Interviewer: The target is a DUF1496 domain-containing protein from Neisseria shayeganii: MLKQYLPGLALSLLALSGPLHADSGASGREIEFLSPSRNIYCTSWQNRAAVSCLAVQHSQAASGRPASCDLDWTPTVELGSRGAAKRSGLCHGDLPYNPDAGVLAYGQTVQGRDWRCLVAENGVRCENASGRGFHLNRTSRQLF

The starting antibody Fv, numbered sequentially along each chain, is: VH: QVQLQQSGAELVKPGASVKLSCKASGYTFTYGFMYWVKQRPGQGLEWIGEIEPYSDITNFNEKFKSKATLTVDKSSSTAYMQLSSLTSEDSAVYYCTRRSRFDYWGQGTLVTVSA VL: DIQMTQSPASLSVSVGETVTITCRASENIYDWLAWYQQKQGKSPQLLVYAADSLKDGVPSRFSGSGSGTQYSLKINSLQSEDFGSYYCQHYYITPYTFGGGTKLEIK

Predicted starting complex, target first:
Amino acid sequence: MLKQYLPGLALSLLALSGPLHADSGASGREIEFLSPSRNIYCTSWQNRAAVSCLAVQHSQAASGRPASCDLDWTPTVELGSRGAAKRSGLCHGDLPYNPDAGVLAYGQTVQGRDWRCLVAENGVRCENASGRGFHLNRTSRQLF
Amino acid sequence: QVQLQQSGAELVKPGASVKLSCKASGYTFTYGFMYWVKQRPGQGLEWIGEIEPYSDITNFNEKFKSKATLTVDKSSSTAYMQLSSLTSEDSAVYYCTRRSRFDYWGQGTLVTVSA
Amino acid sequence: DIQMTQSPASLSVSVGETVTITCRASENIYDWLAWYQQKQGKSPQLLVYAADSLKDGVPSRFSGSGSGTQYSLKINSLQSEDFGSYYCQHYYITPYTFGGGTKLEIK
Repeated sequence: MLKQYLPGLALSLLALSGPLHADSGASGREIEFLSPSRNIYCTSWQNRAAVSCLAVQHSQAASGRPASCDLDWTPTVELGSRGAAKRSGLCHGDLPYNPDAGVLAYGQTVQGRDWRCLVAENGVRCENASGRGFHLNRTSRQLF
Repeated sequence: QVQLQQSGAELVKPGASVKLSCKASGYTFTYGFMYWVKQRPGQGLEWIGEIEPYSDITNFNEKFKSKATLTVDKSSSTAYMQLSSLTSEDSAVYYCTRRSRFDYWGQGTLVTVSA
Repeated sequence: DIQMTQSPASLSVSVGETVTITCRASENIYDWLAWYQQKQGKSPQLLVYAADSLKDGVPSRFSGSGSGTQYSLKINSLQSEDFGSYYCQHYYITPYTFGGGTKLEIK
């Protein structure tokens, strides 16, 4: 029981009158969390298109940087409700990293509406209901 | 092709323990959960628990938390379930199955607890 | 725990008929629902996952539907090989619980 974190449920209780249907709201609910070392940062937006994770310190190749990005590029991995995960990235000045995001313990699960993630010592593993997903650590973004 | 090969039938006495095995092949063992399910004859299915093979992280149905112990041997791609303090209520077929939606199942292991 | 209420418990029907089996969850499971078929003496076999996605190799006469707390498995034009037991299961949050099952007998 303590191994499962239900961020949607907690946010729903906080916005008792609104956040499940806040899918229609302008600001939408944002789910975010950090691995215990704070090196892996994950977010999810109300559009339900993705849970997106990145490693702050990584040895991954910077492949996929678009020519239109003249700022920093941080690799990401994204997962939607049904489809395969994909490698992507952020073009950014300051990394959009919230140091006040909830820090999970190893062994904890985060259950989103259409995705879930396991926080483990070897990285963060996320999957959707179709069994597609990714495993992210400092060195790789493995898709399955 | 994914295969889950389970150990053979067990006939055991009440109070004893038994250790069941489930050998996986055809996929990367360390990137998926292994799950265990109980079925008593003529009855429904009960989820026992799960283990993540790389990290040894386990989650249990509370009903089975003191009954079952889950382990893995990564080098042989084999998952194990030990059932302790056996009673007649533990007589069942036990399945291993992969991933949360249970898309591949072992053939089952019959455990019979008889004096 | 999320409880799954499955109905009917048994059916006796003829080849060629259409069957609907229903499953109700005690709370929203957001389409994290699977359907299984189990023939006598065999392991359960996955038919449908994610509420409405048919596993590869399963005949198209099987279909899943539903959302929220209400889900159904439909079998069009029953074949003789479709007899056996059917189970729903949620796999949203642990423990992952099964419905009580539906025994389908062919007349």

Designer: All structures and outcomes here are model predictions, not measurements.

Interviewer: The first round takes heavy Arg101 to His and light Tyr92 to Leu. Arg101, in CDR-H3, grazes target Ala129, Ser130 and Gly131. Tyr92, in CDR-L3, packs against target Gln111 and hydrogen-bonds through its backbone to Arg116. What happens to binding?

Designer: It is predicted to get much weaker. No reliable pose emerges, so neither edit can be singled out, and we keep the starting design.

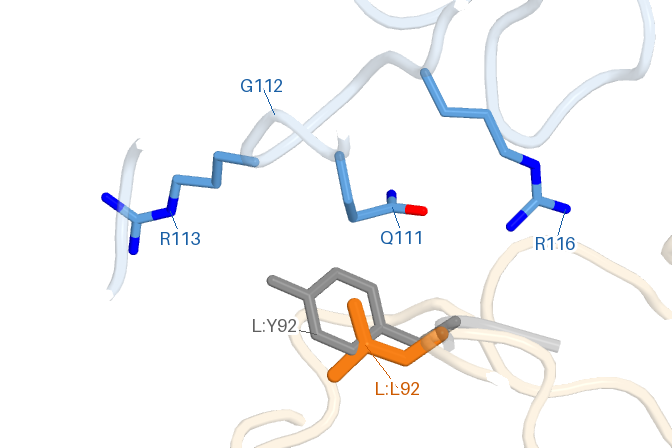
Light Tyr92 to Leu, overlaid on the earlier pose near target Gln111, Arg113 and Arg116, with the old side chain gray, the new orange and the target blue. Here and below, any dashes link polar atoms that lie close in one sampled model; some don't hold up in repeat predictions, and the text doesn't count them.

Interviewer: Should heavy Arg101 to Ile, alone, go into affinity maturation?

Designer: Yes; it seems to boost predicted binding, and joins the working design. Ile101 rests against target Ser130, while heavy Phe33 gains contact with target Arg125 and heavy Arg99 no longer sits near that like charge. Shedding a positive charge probably suits this arginine-rich surface.

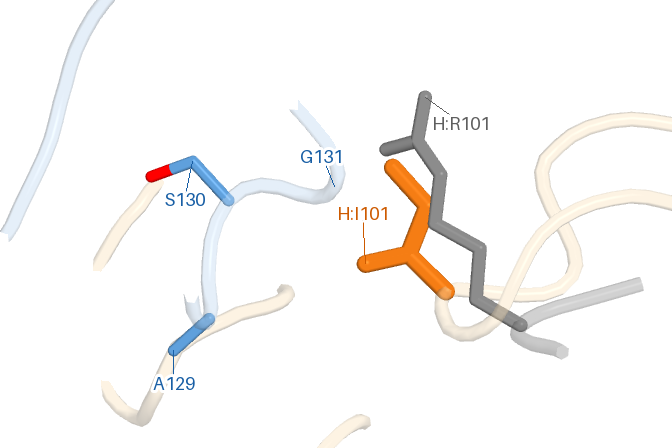
Heavy Arg101 to Ile, with target Ala129, Ser130 and Gly131.

Interviewer: Next come heavy Tyr54 to Ala and heavy Arg99 to Pro. Tyr54, in CDR-H2, lies against target Asn122 and His135, its backbone bonding to Asn122. Arg99, in CDR-H3, hydrogen-bonds to target Gly131's backbone, near positively charged Arg132. Keep, cut, or indifferent?

Designer: Cut; predicted binding worsens sharply. The complex has no dependable pose. Proline cannot make arginine's side-chain bond and may distort the loop, but either edit could be responsible.

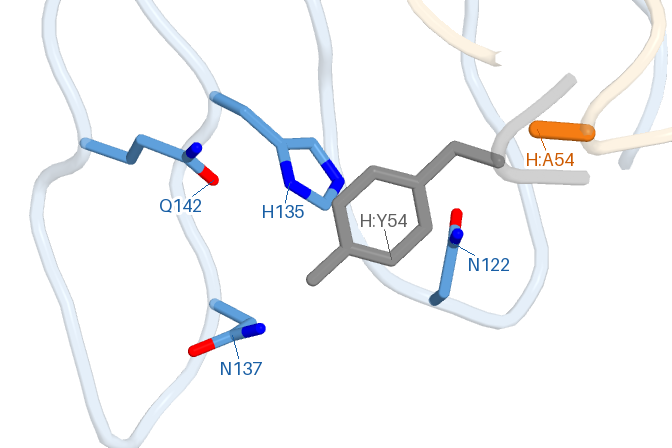
Heavy Tyr54 to Ala, with target Asn122 and His135.

Interviewer: Heavy Ile57, in CDR-H2, touches target Gly107, Leu118 and Ala120. Is complex formation favored or disfavored by Ile57 to Asn?

Designer: Neither; it is predicted to be about the same, so Ile stays. Asn retains only the Leu118 contact, while heavy Glu52 gains a salt bridge to target Arg125, perhaps offsetting the lost packing.

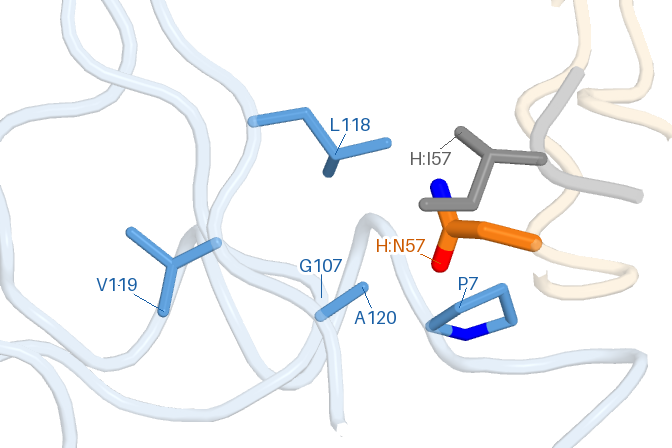
Heavy Ile57 to Asn, with target Gly107, Leu118 and Ala120.

Interviewer: Briefly, how do heavy Tyr54 to Phe and heavy Ser100 to Glu change binding? Tyr54 still meets target Asn122 and His135; Ser100, in CDR-H3, hydrogen-bonds to target Glu127.

Designer: They badly erode predicted binding and are dropped. No credible pose remains. Glu100 might repel target Glu127, though the edits aren't separated.

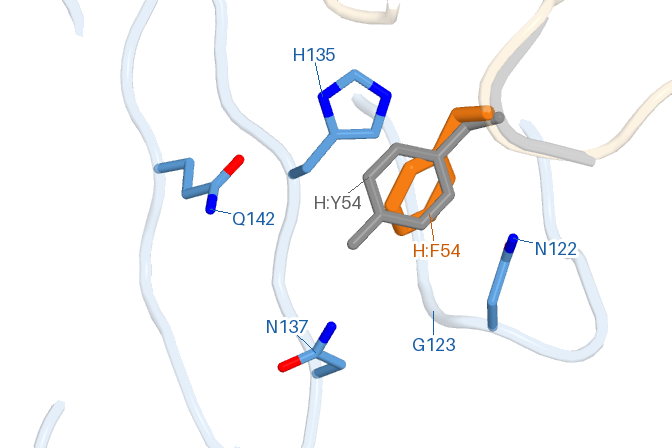
Heavy Tyr54 to Phe, with target Asn122 and His135.

Interviewer: What happens with light Tyr49 to Trp and light Tyr92 to Asp? Tyr49, in the framework, touches target Ser130, and Tyr92 meets target Gln111 and Arg116.

Designer: Modelled binding gets far weaker, so neither stays. Yet Trp49 adds target Arg82 and Ala129, and Asp92 hydrogen-bonds to target His21 and Gln111 while keeping its backbone bond. Light Ala50 loses target Ala129, but with further gains elsewhere, the contacts don't explain the drop.

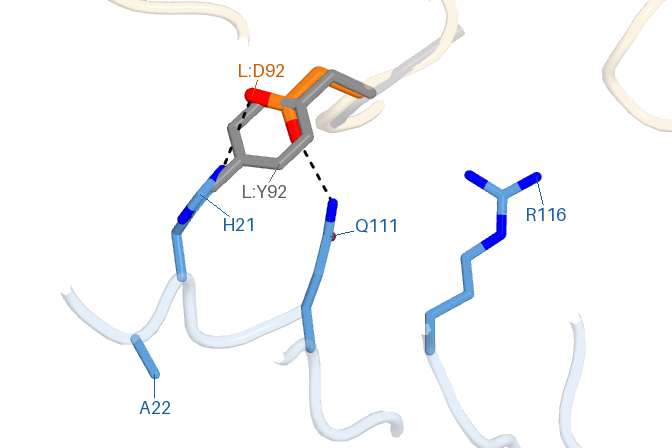
Light Tyr92 to Asp, with target His21, Gln111 and Arg116.

Interviewer: Should heavy Arg99 to Gly and light Trp32 to Phe go in? Arg99 bonds to target Gly131. Trp32, in CDR-L1, hydrogen-bonds to target Arg113's backbone and nestles against Asp114, Trp115, Arg116, Asn128 and Ala129.

Designer: No; they seem to undermine predicted binding severely. The pose becomes uncertain. Phe lacks the indole NH and Gly has no side chain, so both anchors may suffer.

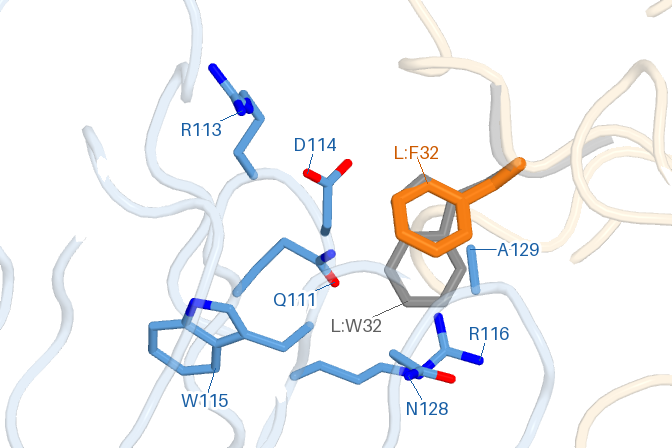
Light Trp32 to Phe, overlaid on the earlier pose near target Arg113, Trp115, Arg116 and Ala129.

Interviewer: Give me a call on heavy Tyr54 to Ser, replacing the ring against target Asn122 and His135.

Designer: Keep; computed binding improves, and the working design takes it. Ser54 preserves the backbone bond to Asn122 and adds a side-chain one. A short polar group apparently fits well, and the ring is dispensable.

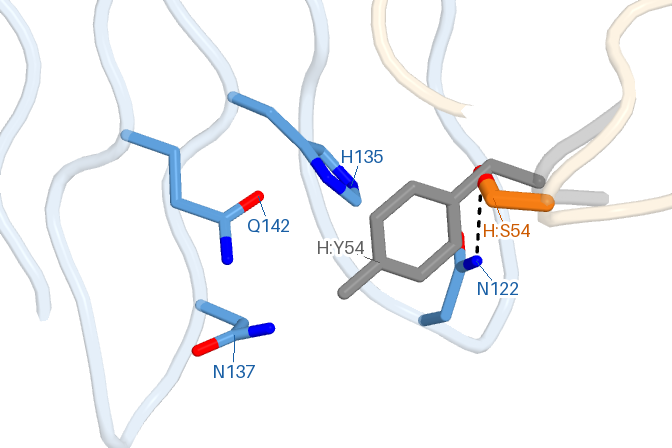
Heavy Tyr54 to Ser, with target Asn122 and His135.

Interviewer: Do heavy Phe33 to Ile and light Tyr91 to Leu favor the complex? Phe33, in CDR-H1, contacts target Leu118 and Arg125. Tyr91, in CDR-L3, bonds through its backbone to target Arg116, and packs against Ala129 while bonding to that residue's backbone.

Designer: Predicted formation is essentially unaffected, and neither is adopted. Ile33 keeps only Arg125, Leu91 keeps only Arg116, and heavy Arg99 loses a bond to target Ser130's backbone. Those contacts may be expendable, or the edits may offset each other.

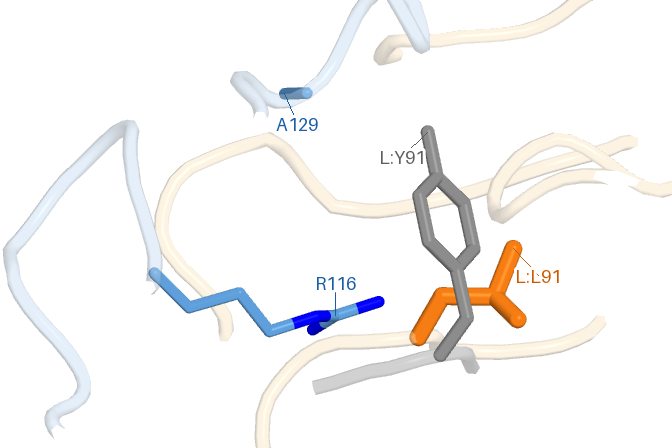
Light Tyr91 to Leu, with target Arg116 and Ala129.

Interviewer: How do heavy Ser54 to Gln and light Tyr30 to Lys change binding? Ser54 bonds to target Asn122; Tyr30, in CDR-L1, leans on target Arg113.

Designer: They erode it heavily in the prediction, so both are discarded. Gln54 only brushes Asn122, and Lys30 hardly reaches target Arg113 and Asp114. Gln may be too long, and Lys may be repelled by Arg113; their shares are unknown.

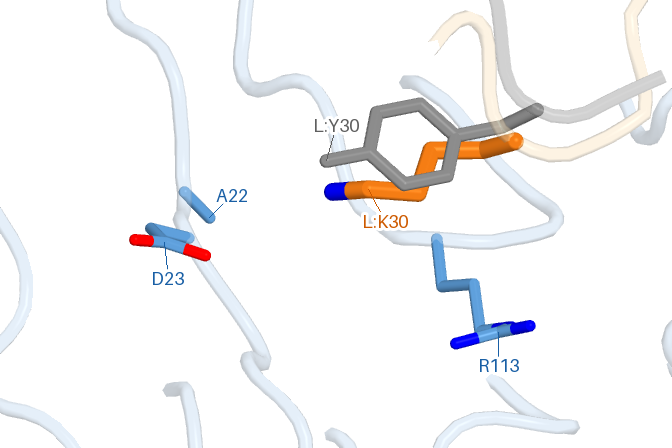
Light Tyr30 to Lys, with target Asp23 and Arg113.

Interviewer: Heavy Arg99 now bonds to the backbones of target Ser130 and Gly131, still near Arg132. What if we go with Arg99 to Trp?

Designer: Predicted binding gets weaker, so Arg stays. Trp makes no lasting target contact. Arginine's hydrogen bonds probably outweigh the nearby like charge.

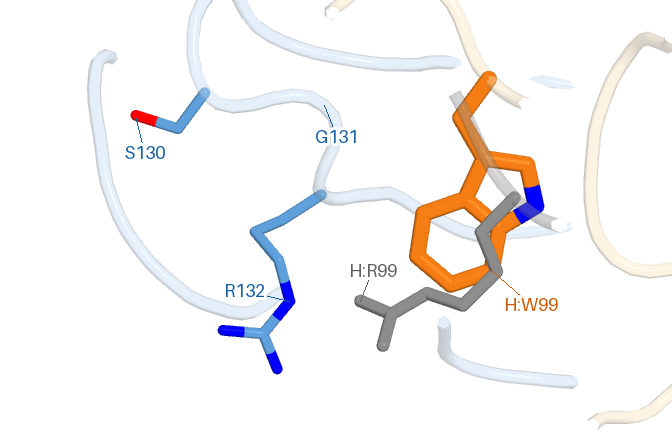
Heavy Arg99 to Trp, with target Ser130, Gly131 and Arg132.

Interviewer: Should heavy Ser55 to Ala go in? This CDR-H2 serine just skims target Ala120 and Asn122.

Designer: Optional; predicted binding seems unaffected, and Ser remains. Ala skims the same residues, suggesting the hydroxyl contributes little.

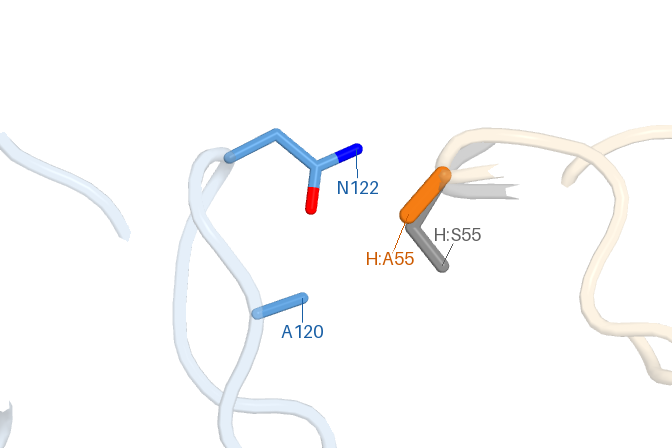
Heavy Ser55 to Ala, with target Ala120 and Asn122.

Interviewer: Your call on heavy Gly32 to Leu with heavy Phe33 to Ile? In CDR-H1, Gly32 scarcely meets target Arg125, while Phe33 contacts Leu118 and Arg125.

Designer: Keep; modelled binding improves, and both enter the working design. Leu32 reaches target Phe144 and Ile33 holds Arg125, although the Leu118 contact and heavy Arg99's bond to target Ser130 go. New hydrophobic packing plausibly helps, but neither edit appears alone, so credit belongs to the pair.

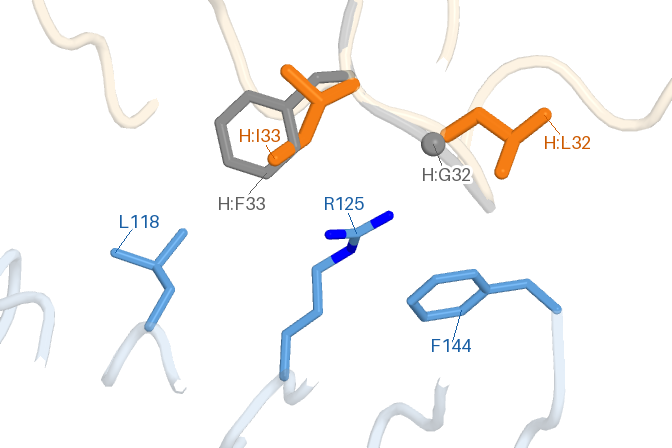
Heavy Gly32 to Leu and Phe33 to Ile, with target Leu118, Arg125 and Phe144.

Interviewer: Is the complex favored by heavy Thr58 to Ser and light Tyr96 to Phe? Thr58, in CDR-H2, has no persistent target contact; Tyr96, in CDR-L3, grazes target Arg116.

Designer: Computed formation hardly changes, so neither is carried forward. Both replacements remain just as peripheral, which likely explains it.

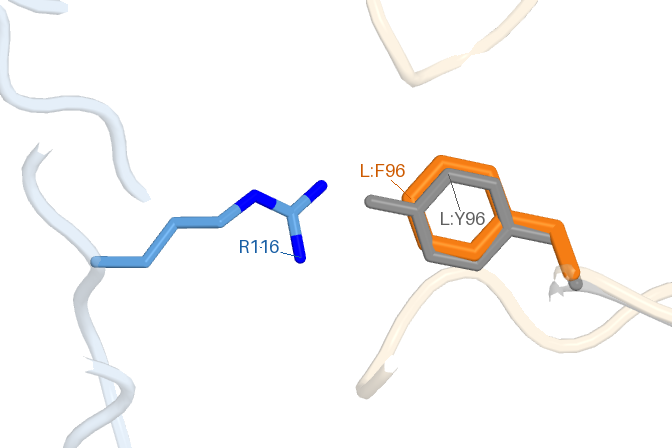
Light Tyr96 to Phe, with target Arg116.

Interviewer: Which design is best overall?

Designer: The one carrying heavy Gly32 to Leu, Phe33 to Ile, Tyr54 to Ser and Arg101 to Ile. It is predicted to bind far better than the start, with a confident interface: VH: QVQLQQSGAELVKPGASVKLSCKASGYTFTYLIMYWVKQRPGQGLEWIGEIEPSSDITNFNEKFKSKATLTVDKSSSTAYMQLSSLTSEDSAVYYCTRRSIFDYWGQGTLVTVSA VL: DIQMTQSPASLSVSVGETVTITCRASENIYDWLAWYQQKQGKSPQLLVYAADSLKDGVPSRFSGSGSGTQYSLKINSLQSEDFGSYYCQHYYITPYTFGGGTKLEIK

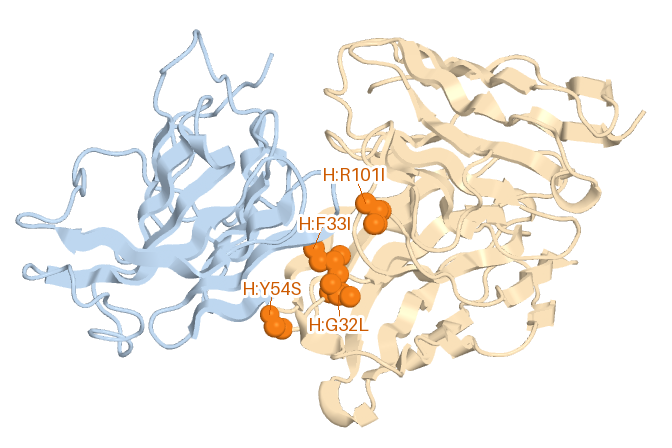
The final complex, target pale blue and binder pale orange, with changed side chains as orange spheres.

Interviewer: What does this target want from a binder?

Designer: On the heavy chain, the predictions favor hydrophobic Leu32 and Ile33 against target Phe144 and Arg125, small polar Ser54 at target Asn122, and uncharged Ile101 at target Ser130. Heavy Arg99 and Ser100 supply hydrogen bonds to target Gly131 and Glu127.

The light chain keeps Trp32 against the target's Arg113 to Arg116 stretch, aromatic Tyr30, Tyr49 and Tyr92 for packing, and acidic Asp31 and Asp52 paired with target Arg82, though none is tested singly.

Avoid Trp at heavy 99 and, more tentatively since these edits come in pairs, Glu at heavy 100, Gln at heavy 54, Lys at light 30, or replacing light Trp32 or Tyr92.